# Side-chain swaps in a nanobody modelled against a cellobiose-specific IIA component

The starting design was a 114-residue nanobody (VHH) modelled on a helical face of the PTS system cellobiose-specific IIA component from Bacillota. Nothing was measured in the lab; every structure and effect described here was computed.

Target sequence: MEGIELICFKMISHCGSAKSSFIESLEESRNGHFDKAQHLIRSGNDELTRGHKYHAELLTQEANNNLDAISLLLIHAEDQLMNTETVKIMAEEFLENYKMKSCSEVETV

Starting binder: QVQLVESGGGLVQAGGSLRLSCAASGSISASFIVGWYRQAPGKQRELVAAISEQGLTLYADSVKGRFTLSRDNAKNTVYLQMNSLKPEDTAVYYCNVEDDEDYWGQGTQVTVSS

Modelled complex:
Amino acid sequence: MEGIELICFKMISHCGSAKSSFIESLEESRNGHFDKAQHLIRSGNDELTRGHKYHAELLTQEANNNLDAISLLLIHAEDQLMNTETVKIMAEEFLENYKMKSCSEVETV
Amino acid sequence: QVQLVESGGGLVQAGGSLRLSCAASGSISASFIVGWYRQAPGKQRELVAAISEQGLTLYADSVKGRFTLSRDNAKNTVYLQMNSLKPEDTAVYYCNVEDDEDYWGQGTQVTVSS
């Protein structure tokens, strides 16, 4: 059974990897590399799924009364998960926005 | 399938140093987490140190300041530099790679004589 500190470490690590992929997808979307941007979003989603796996382990520990006190590490793990979900939404919306913008520009030329 | 090759264990006098390495091969994601665990006779396996893809590290209190974990992503290899070794560090050291599943090495013996 993994300790709470290790679970939080793994959550933060996978969320960080997911966020990096989503942020890179924003750059690729802006530059018109839509297939690459979509690959990066899928990669980020895979990492985020792993983050949620460890979040589920954390919730199990709470349900079993194994969380004694709230620590800054625990709060940080939770805020990274939520922050990464927000970045995911933005990456998806901007990909669609840049695709539409690119299509409109081609049609006017 | 992930394969792990550990090396660097051995016999050393107290106060000495060893460097363990864990080389991973096969189908690994670029974002895998590597942990070092150890198990002394009659004890449960315990976390020694872990390192993320981004280079974030976590150390057990018993090894902080003495052990340093690093990774070479180009070689898919993680290094555990163990300094100021104590007899209490005597154990079999296992490399763990976290991906969709946990992968474990065969273990390498570290023996610290007084």

Numbering is sequential along each chain and follows no antibody scheme.

In the binder's CDR1, Ile33 lay against target Lys10, Ser13 and His14, while Ser29 and Ser31 hydrogen-bonded to target Arg50 and Glu47, respectively. Framework Leu47 and CDR2 residues Ala50, Leu56 and Leu58 covered the patch around target Leu6 and Phe9, and binder Gln54 reached target Ser13 and Ser17. In CDR3, Glu98 hydrogen-bonded to target His14 and Tyr54, and Asp99 and Asp100 formed salt bridges with target Arg50.

Each variant was made from, and compared with, the reference, meaning the best design up to that point. All swaps were in the binder.

## 1. I33Q/D99W

Ile33 had rested on target Lys10, Ser13 and His14, and Asp99 had paired with target Arg50. Predicted affinity was far lower, and the binder could not be placed reliably. Lost nonpolar packing, lost charge pairing or tryptophan's bulk could each have contributed.

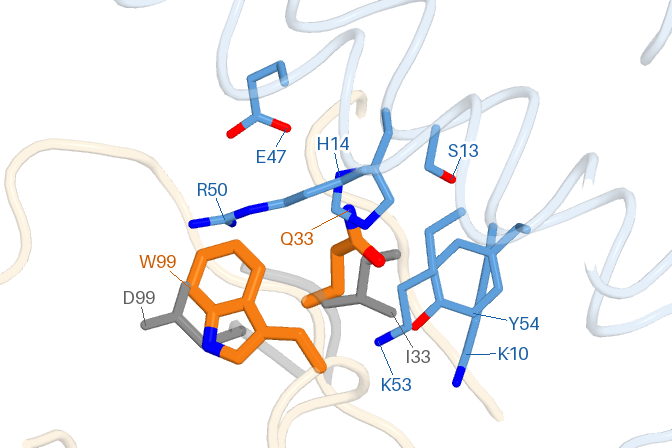
I33Q/D99W overlaid on the reference pose, with old side chains gray, new ones orange and target residues, including Lys10, His14 and Arg50, blue. Here and below, any dashes link polar atoms that lie close in one sampled model; the text follows the consensus of the predictions, so the two can differ.

## 2. S29T/L58E

Ser29 had hydrogen-bonded to target Arg50, and Leu58 had covered target Glu5, Leu6 and Phe9. The pair gave much lower predicted affinity. Thr29 only grazed Arg50, while Glu58 kept Phe9 but sat near Glu5, suggesting charge repulsion as one cause.

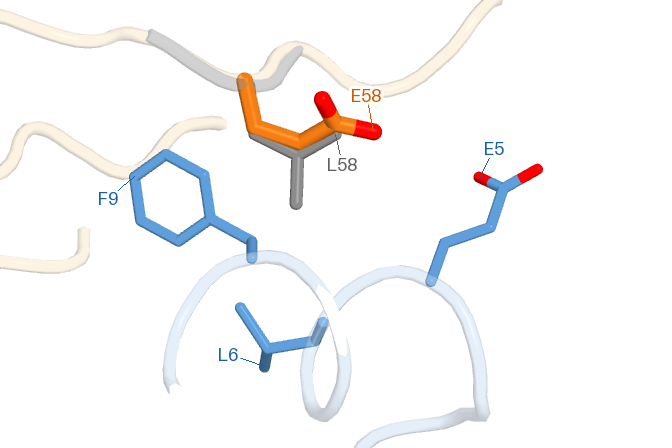
L58E beside target Glu5, Leu6 and Phe9.

## 3. D100Y

Asp100 had formed a salt bridge with target Arg50. Predicted affinity was higher with tyrosine, and this variant became the reference. Tyr100 lay against Arg50, which gained hydrogen bonds to binder Ser31 and the binder's Glu98 backbone. An aromatic ring can pack along arginine's flat guanidinium group, and that may have been worth more than another acid beside Asp99.

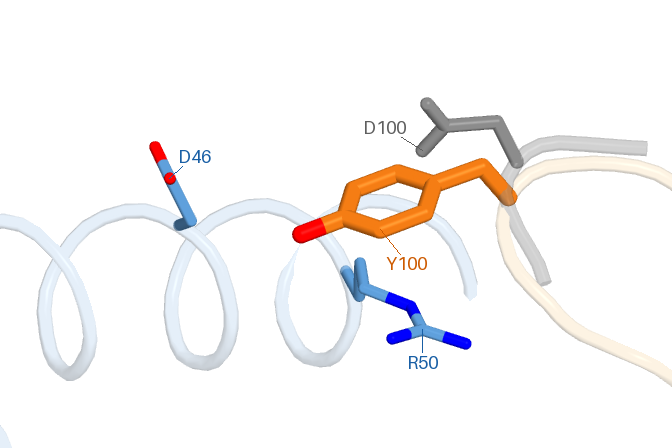
D100Y beside target Asp46 and Arg50.

## 4. S52N/L56S

Ser52 had only skimmed target Phe9 and Ser13, while Leu56 had leaned on Phe9. Together the swaps raised predicted affinity, and both were carried forward. Asn52 packed against both target residues and hydrogen-bonded to Ser13, whereas Ser56 hardly reached Phe9. The longer amide plausibly outweighed the lost leucine contact, although neither swap was tested alone.

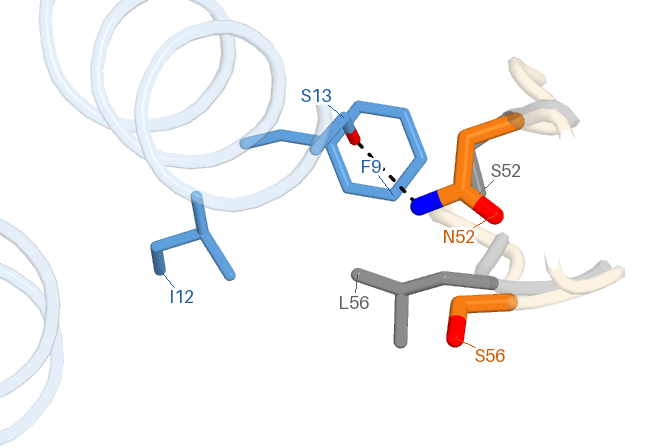
S52N/L56S with target Phe9, Ile12 and Ser13.

## 5. S31R/L58H/Y100L

Ser31 had hydrogen-bonded to target Glu47 and Arg50, Leu58 had covered target Glu5, Leu6 and Phe9, and Tyr100 had lain on Arg50. Predicted affinity fell. Arg31 turned to target Ser17, Ser21 and Glu24, His58 kept leucine's partners, and Leu100 packed against target Asp46. The new contacts apparently did not repay those lost around Arg50, including its salt bridge with binder Asp99.

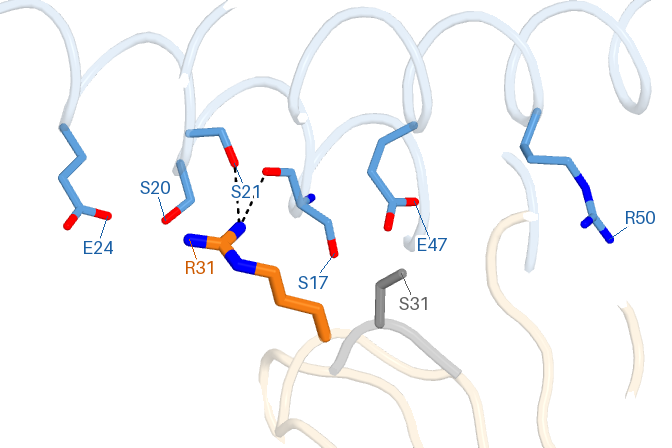
S31R with target Ser17, Ser21, Glu24, Glu47 and Arg50.

## 6. L58I/D99Y

Leu58 had touched target Glu5, Leu6 and Phe9, and Asp99 had paired with target Arg50. The result was lower predicted affinity. Ile58 kept Leu6 and Phe9, but Tyr99 found no stable partner. Binder Ser31 and Glu98 also lost their links to Arg50, which may explain the decline.

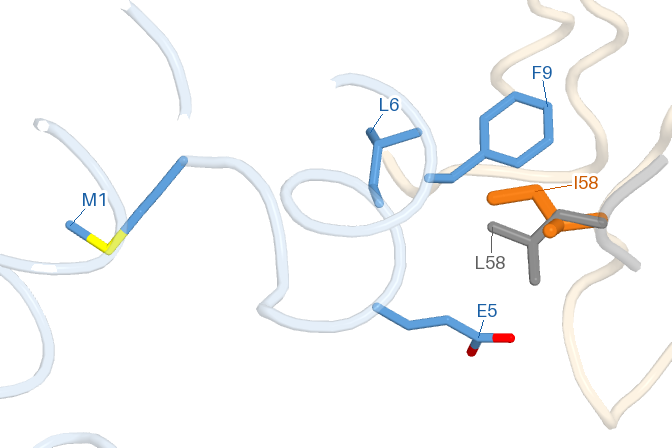
L58I beside target Met1, Glu5, Leu6 and Phe9.

## 7. I28L/L58I/D99Y

This variant repeated the previous two swaps, at positions facing target Phe9 and Arg50, and added one at Ile28, which had no lasting target contact. Predicted affinity was higher, and all three swaps entered the reference.

Ile58 covered target Leu6 and Phe9, Tyr99 brushed Arg50, and the binder's Ser31 backbone gained hydrogen bonds to target Glu47 and Arg50. Only I28L separated this variant from variant 6, so it made the difference in this background. Leu28 had no lasting target contact either, and may have acted indirectly by adjusting the shape of CDR1.

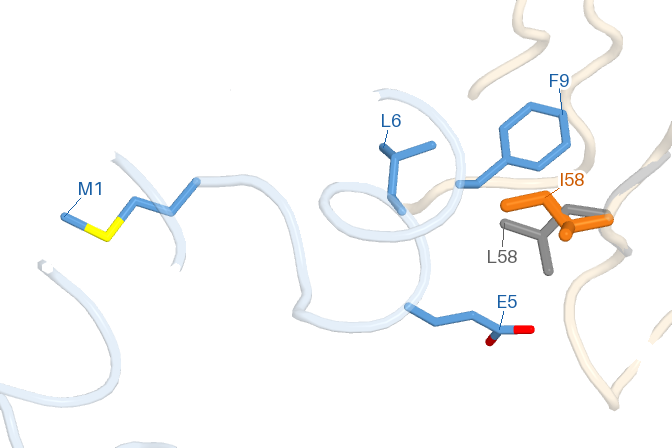
L58I among target Met1, Glu5, Leu6 and Phe9.

## 8. S31K

Ser31 had held target Glu47 through its side chain and backbone, and target Arg50 through its backbone. Lysine lowered predicted affinity sharply. Lys31 hydrogen-bonded to target Ser21 instead of pairing with Glu47, and binder Glu98 lost its salt bridge to Arg50. The long side chain probably did not fit where serine had sat.

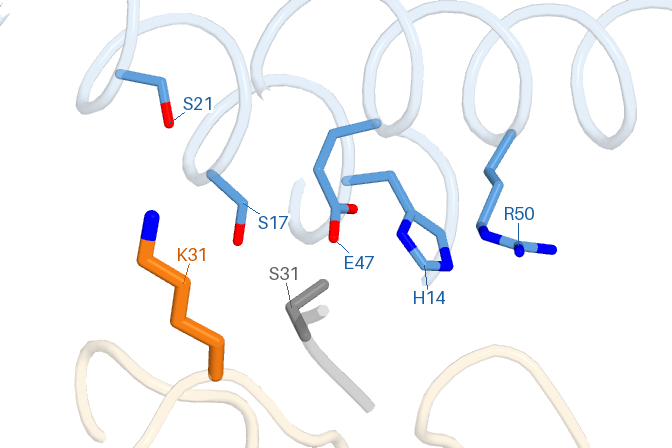
S31K with target Ser17, Ser21, Glu47 and Arg50.

## 9. Y100D

Tyr100 had packed against target Asp46 and Arg50 and hydrogen-bonded to Asp46. With aspartate restored, predicted affinity was far lower. Asp100 scarcely reached Arg50, and its original salt bridge did not return. As in variant 3, the ring appeared more useful here than a negative charge.

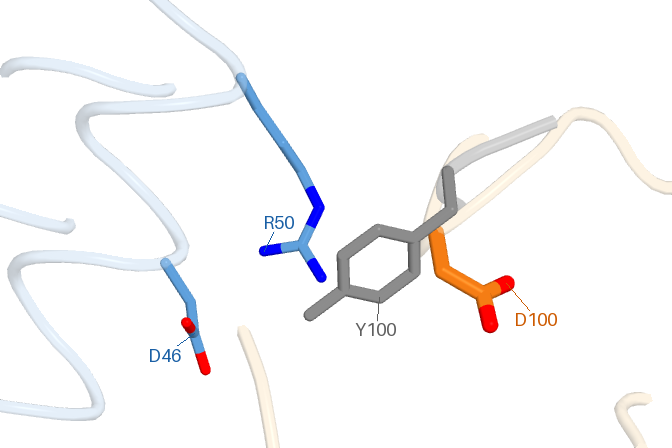
Y100D beside target Asp46 and Arg50.

## 10. D102K

Asp102 had sat close to target Glu2, another acid. Reversing its charge produced a large drop in predicted affinity. Lys102 formed a salt bridge with Glu2 but approached target Lys10, and binder Glu98 traded its bonds to target His14 and Arg50 for target Lys10 and Lys53. Relieving one repulsion seemingly created another and disturbed the neighboring network.

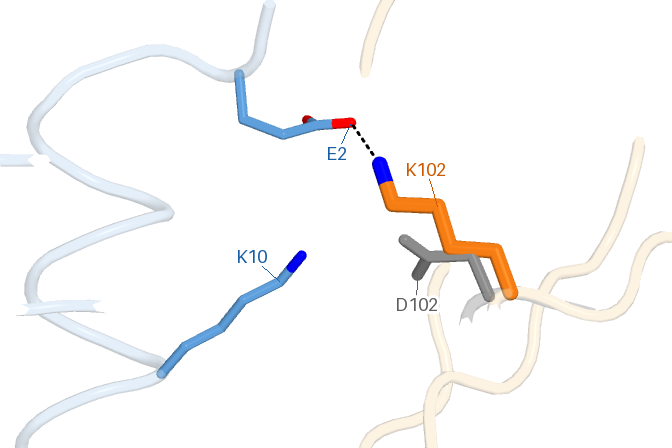
D102K with target Glu2 and Lys10.

## 11. S31Y

Tyrosine replaced Ser31, the hydrogen-bond partner of target Glu47 and Arg50. Predicted affinity came out much lower. Tyr31 made no persistent contact, binder Tyr100 lost target Asp46, and binder Glu98 lost its salt bridge to Arg50. Together with the arginine and lysine variants, this suggested a size limit at position 31.

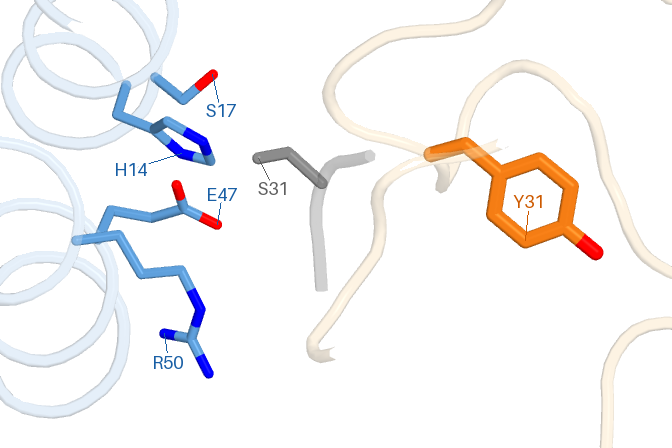
S31Y with target His14, Ser17, Glu47 and Arg50.

## 12. Y99Q

Tyr99 had made only glancing contact with target Arg50. Predicted affinity fell steeply with glutamine. The Gln99 backbone hydrogen-bonded to Arg50, but binder Glu98 lost its salt bridge there, and the binder's Ser31 backbone released target Glu47. Tyrosine's own contacts did not explain so large an effect.

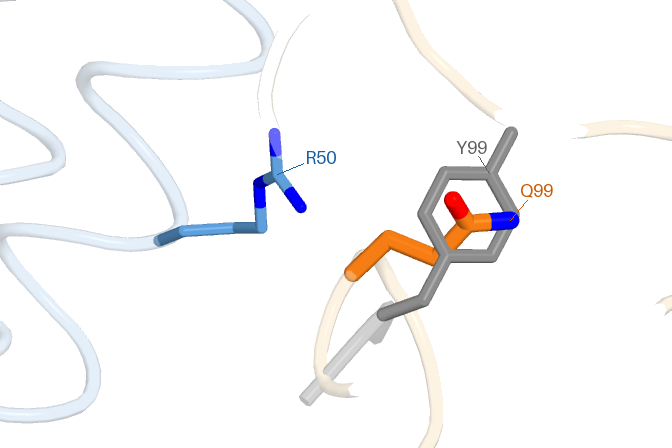
Y99Q beside target Arg50.

## 13. A30L/I33V/D102G

Ala30 had skimmed target Asp46, Glu47 and Arg50, Ile33 had rested on target Lys10, Ser13 and His14, and Asp102 had neighbored target Glu2. The combination had far lower predicted affinity. Leu30 and Gly102 lacked stable partners, and Val33 contacted target Phe9 and Lys10. Binder Ser31 lost its bonds to Glu47 and Arg50, suggesting a displaced CDR1, though no single swap could be blamed.

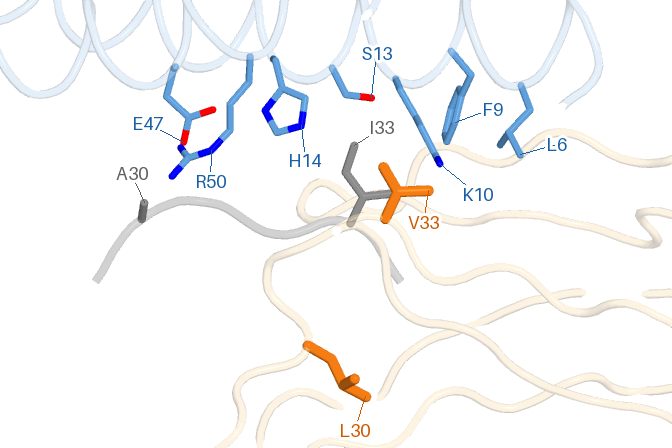
A30L/I33V with target Phe9, Lys10, His14, Glu47 and Arg50.

## 14. I33Q/Q54T/I58S

Ile33 had contacted target Lys10, Ser13 and His14, Gln54 had hydrogen-bonded to target Ser17, and Ile58 had covered target Leu6 and Phe9. Predicted affinity was much lower, and no dependable binding arrangement emerged. Making two packing residues polar was a plausible cause. I33Q also appeared in variant 1 but was never tested alone.

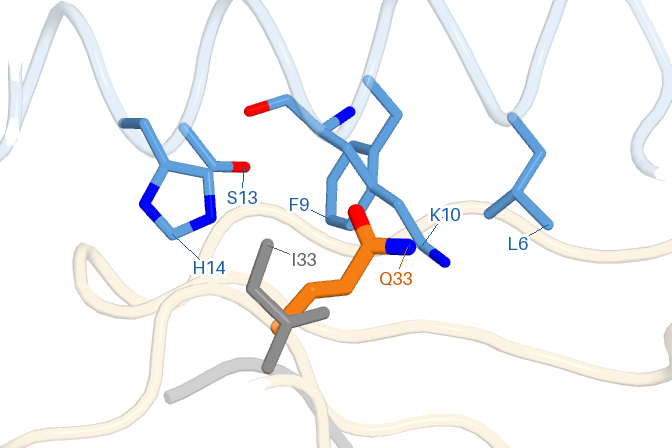
I33Q overlaid on the reference pose, near target Lys10, Ser13 and His14.

## 15. I51L/Y100R

Ile51 had grazed target Phe9, and Tyr100 had engaged target Asp46 and Arg50. A large fall in predicted affinity followed. Leu51 remained marginal, while Arg100 formed a salt bridge with Asp46 but did not pack against Arg50. Binder Ser31 lost its bonds to target Glu47 and Arg50, so the ring may have helped organize this region.

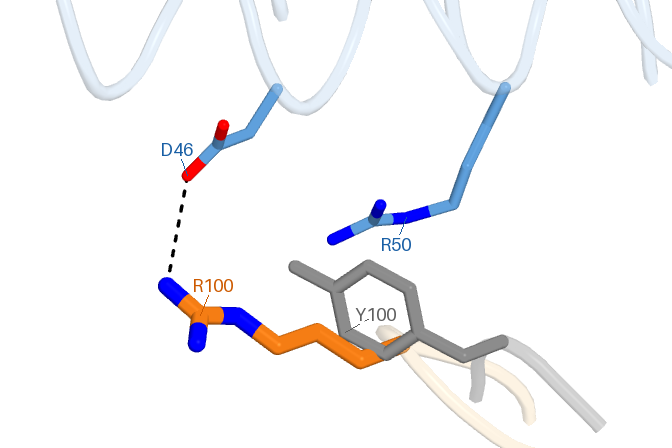
Y100R beside target Asp46 and Arg50.

## 16. A30S/I58L/Y99D

Ala30 had lightly touched target Asp46, Glu47 and Arg50, Ile58 had covered target Leu6 and Phe9, and Tyr99 had brushed Arg50. Predicted affinity was lower. Ser30 made no stable contact, while Leu58 regained target Glu5 and Asp99 its salt bridge to Arg50. These gains perhaps counted for less than the backbone hydrogen bonds that binder Ser31 lost.

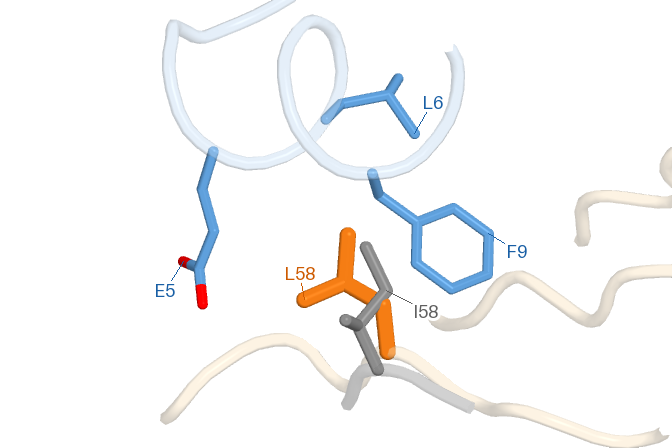
I58L beside target Glu5, Leu6 and Phe9.

## 17. I51D/Y99K

Ile51 and Tyr99 had made only faint contact, with target Phe9 and Arg50 respectively. These swaps lowered predicted affinity. Asp51 stayed marginal, and Lys99 formed a salt bridge with target Glu47. Binder Ser31 lost its bonds to Glu47 and Arg50, possibly because lysine competed for the acid.

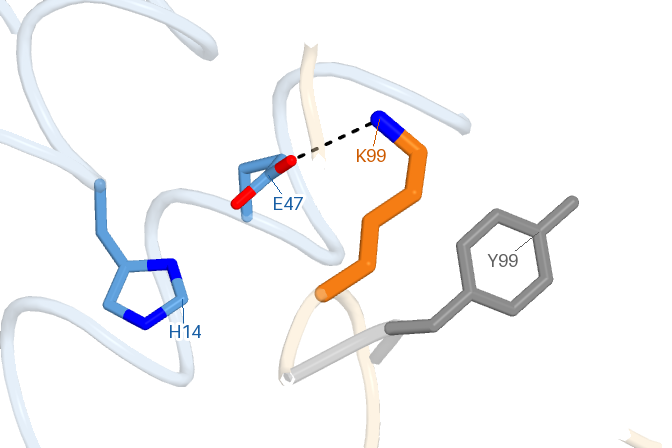
Y99K near target His14 and Glu47, with the reference binder overlaid on the variant's pose.

## 18. I51L/I58V/E98Q

Ile51 had grazed target Phe9, and Ile58 had covered target Leu6 and Phe9. Glu98 had hydrogen-bonded to target His14 and Tyr54 and paired with target Arg50. Predicted affinity was far lower, and the binder's placement became uncertain. Glutamine cannot form a salt bridge and valine offers less packing surface, so either could have mattered.

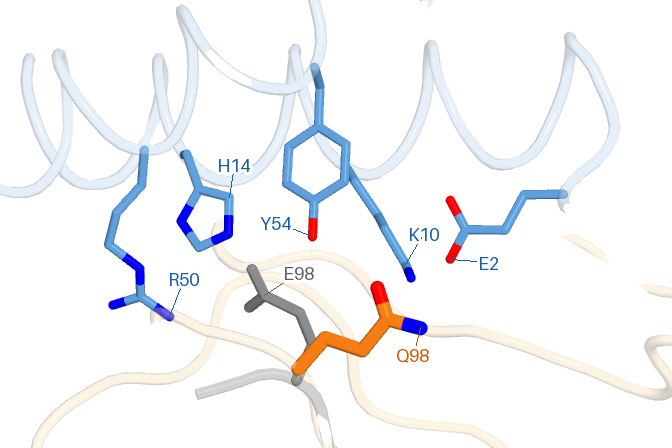
E98Q overlaid on the reference pose, near target His14, Arg50 and Tyr54.

## 19. I58W/E98V

Ile58 had sat on target Leu6 and Phe9, and Glu98 had linked target His14, Arg50 and Tyr54. Predicted affinity dropped greatly, again without a reliable pose. Valine removed the polar group and tryptophan may have crowded the nonpolar patch, but their effects could not be separated.

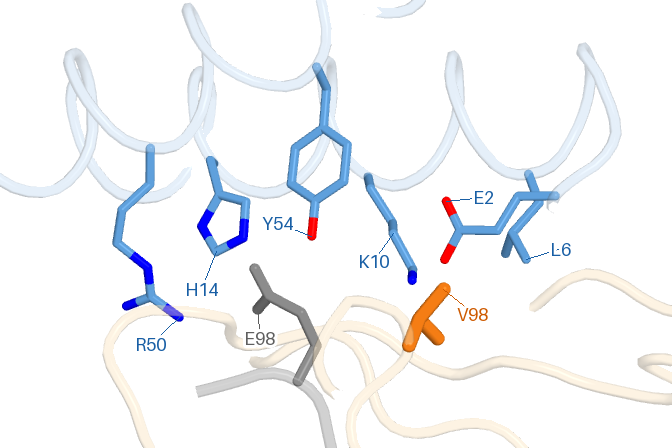
E98V overlaid on the reference pose, near target Lys10, His14, Arg50 and Tyr54.

## The final design and what the target favors

Variant 7 was the best overall, with far higher predicted affinity than the start and a confidently modelled interface. It carried I28L/S52N/L56S/L58I/D99Y/D100Y.

Final binder: QVQLVESGGGLVQAGGSLRLSCAASGSLSASFIVGWYRQAPGKQRELVAAINEQGSTIYADSVKGRFTLSRDNAKNTVYLQMNSLKPEDTAVYYCNVEYYEDYWGQGTQVTVSS

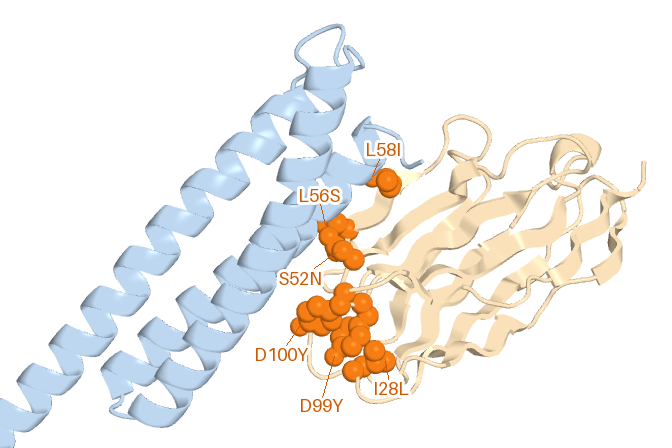
The whole final complex, with the target pale blue, the binder pale orange and side chains that differ from the start as orange spheres.

The predictions favored a binder that held two neighboring regions. On the target helix running through Leu6, Phe9 and His14, they favored modest nonpolar side chains at binder Ile33, Leu47, Ala50 and Ile58, with the amides of binder Asn52 and Gln54 bonding to target Ser13 and Ser17. Support for these came from modelled contacts and combined swaps only.

Around target Asp46, Glu47 and Arg50, single swaps favored a small serine at binder position 31 and a tyrosine at 100. Binder Glu98 tied Arg50 to target His14 and Tyr54, suggesting a need for an acid there, although it was never swapped alone. Binder Leu28, Tyr99 and Asp102 were also preferred despite making little favorable contact themselves.

The predictions disfavored bulk at binder position 31, charged replacements for Tyr100, lysine at 102, and combinations that made 33 or 58 polar. Variants that gained a salt bridge while losing the backbone hydrogen bond from binder Ser31 to target Glu47 consistently had lower predicted affinity, so preserving the existing network was favored over adding a charge pair.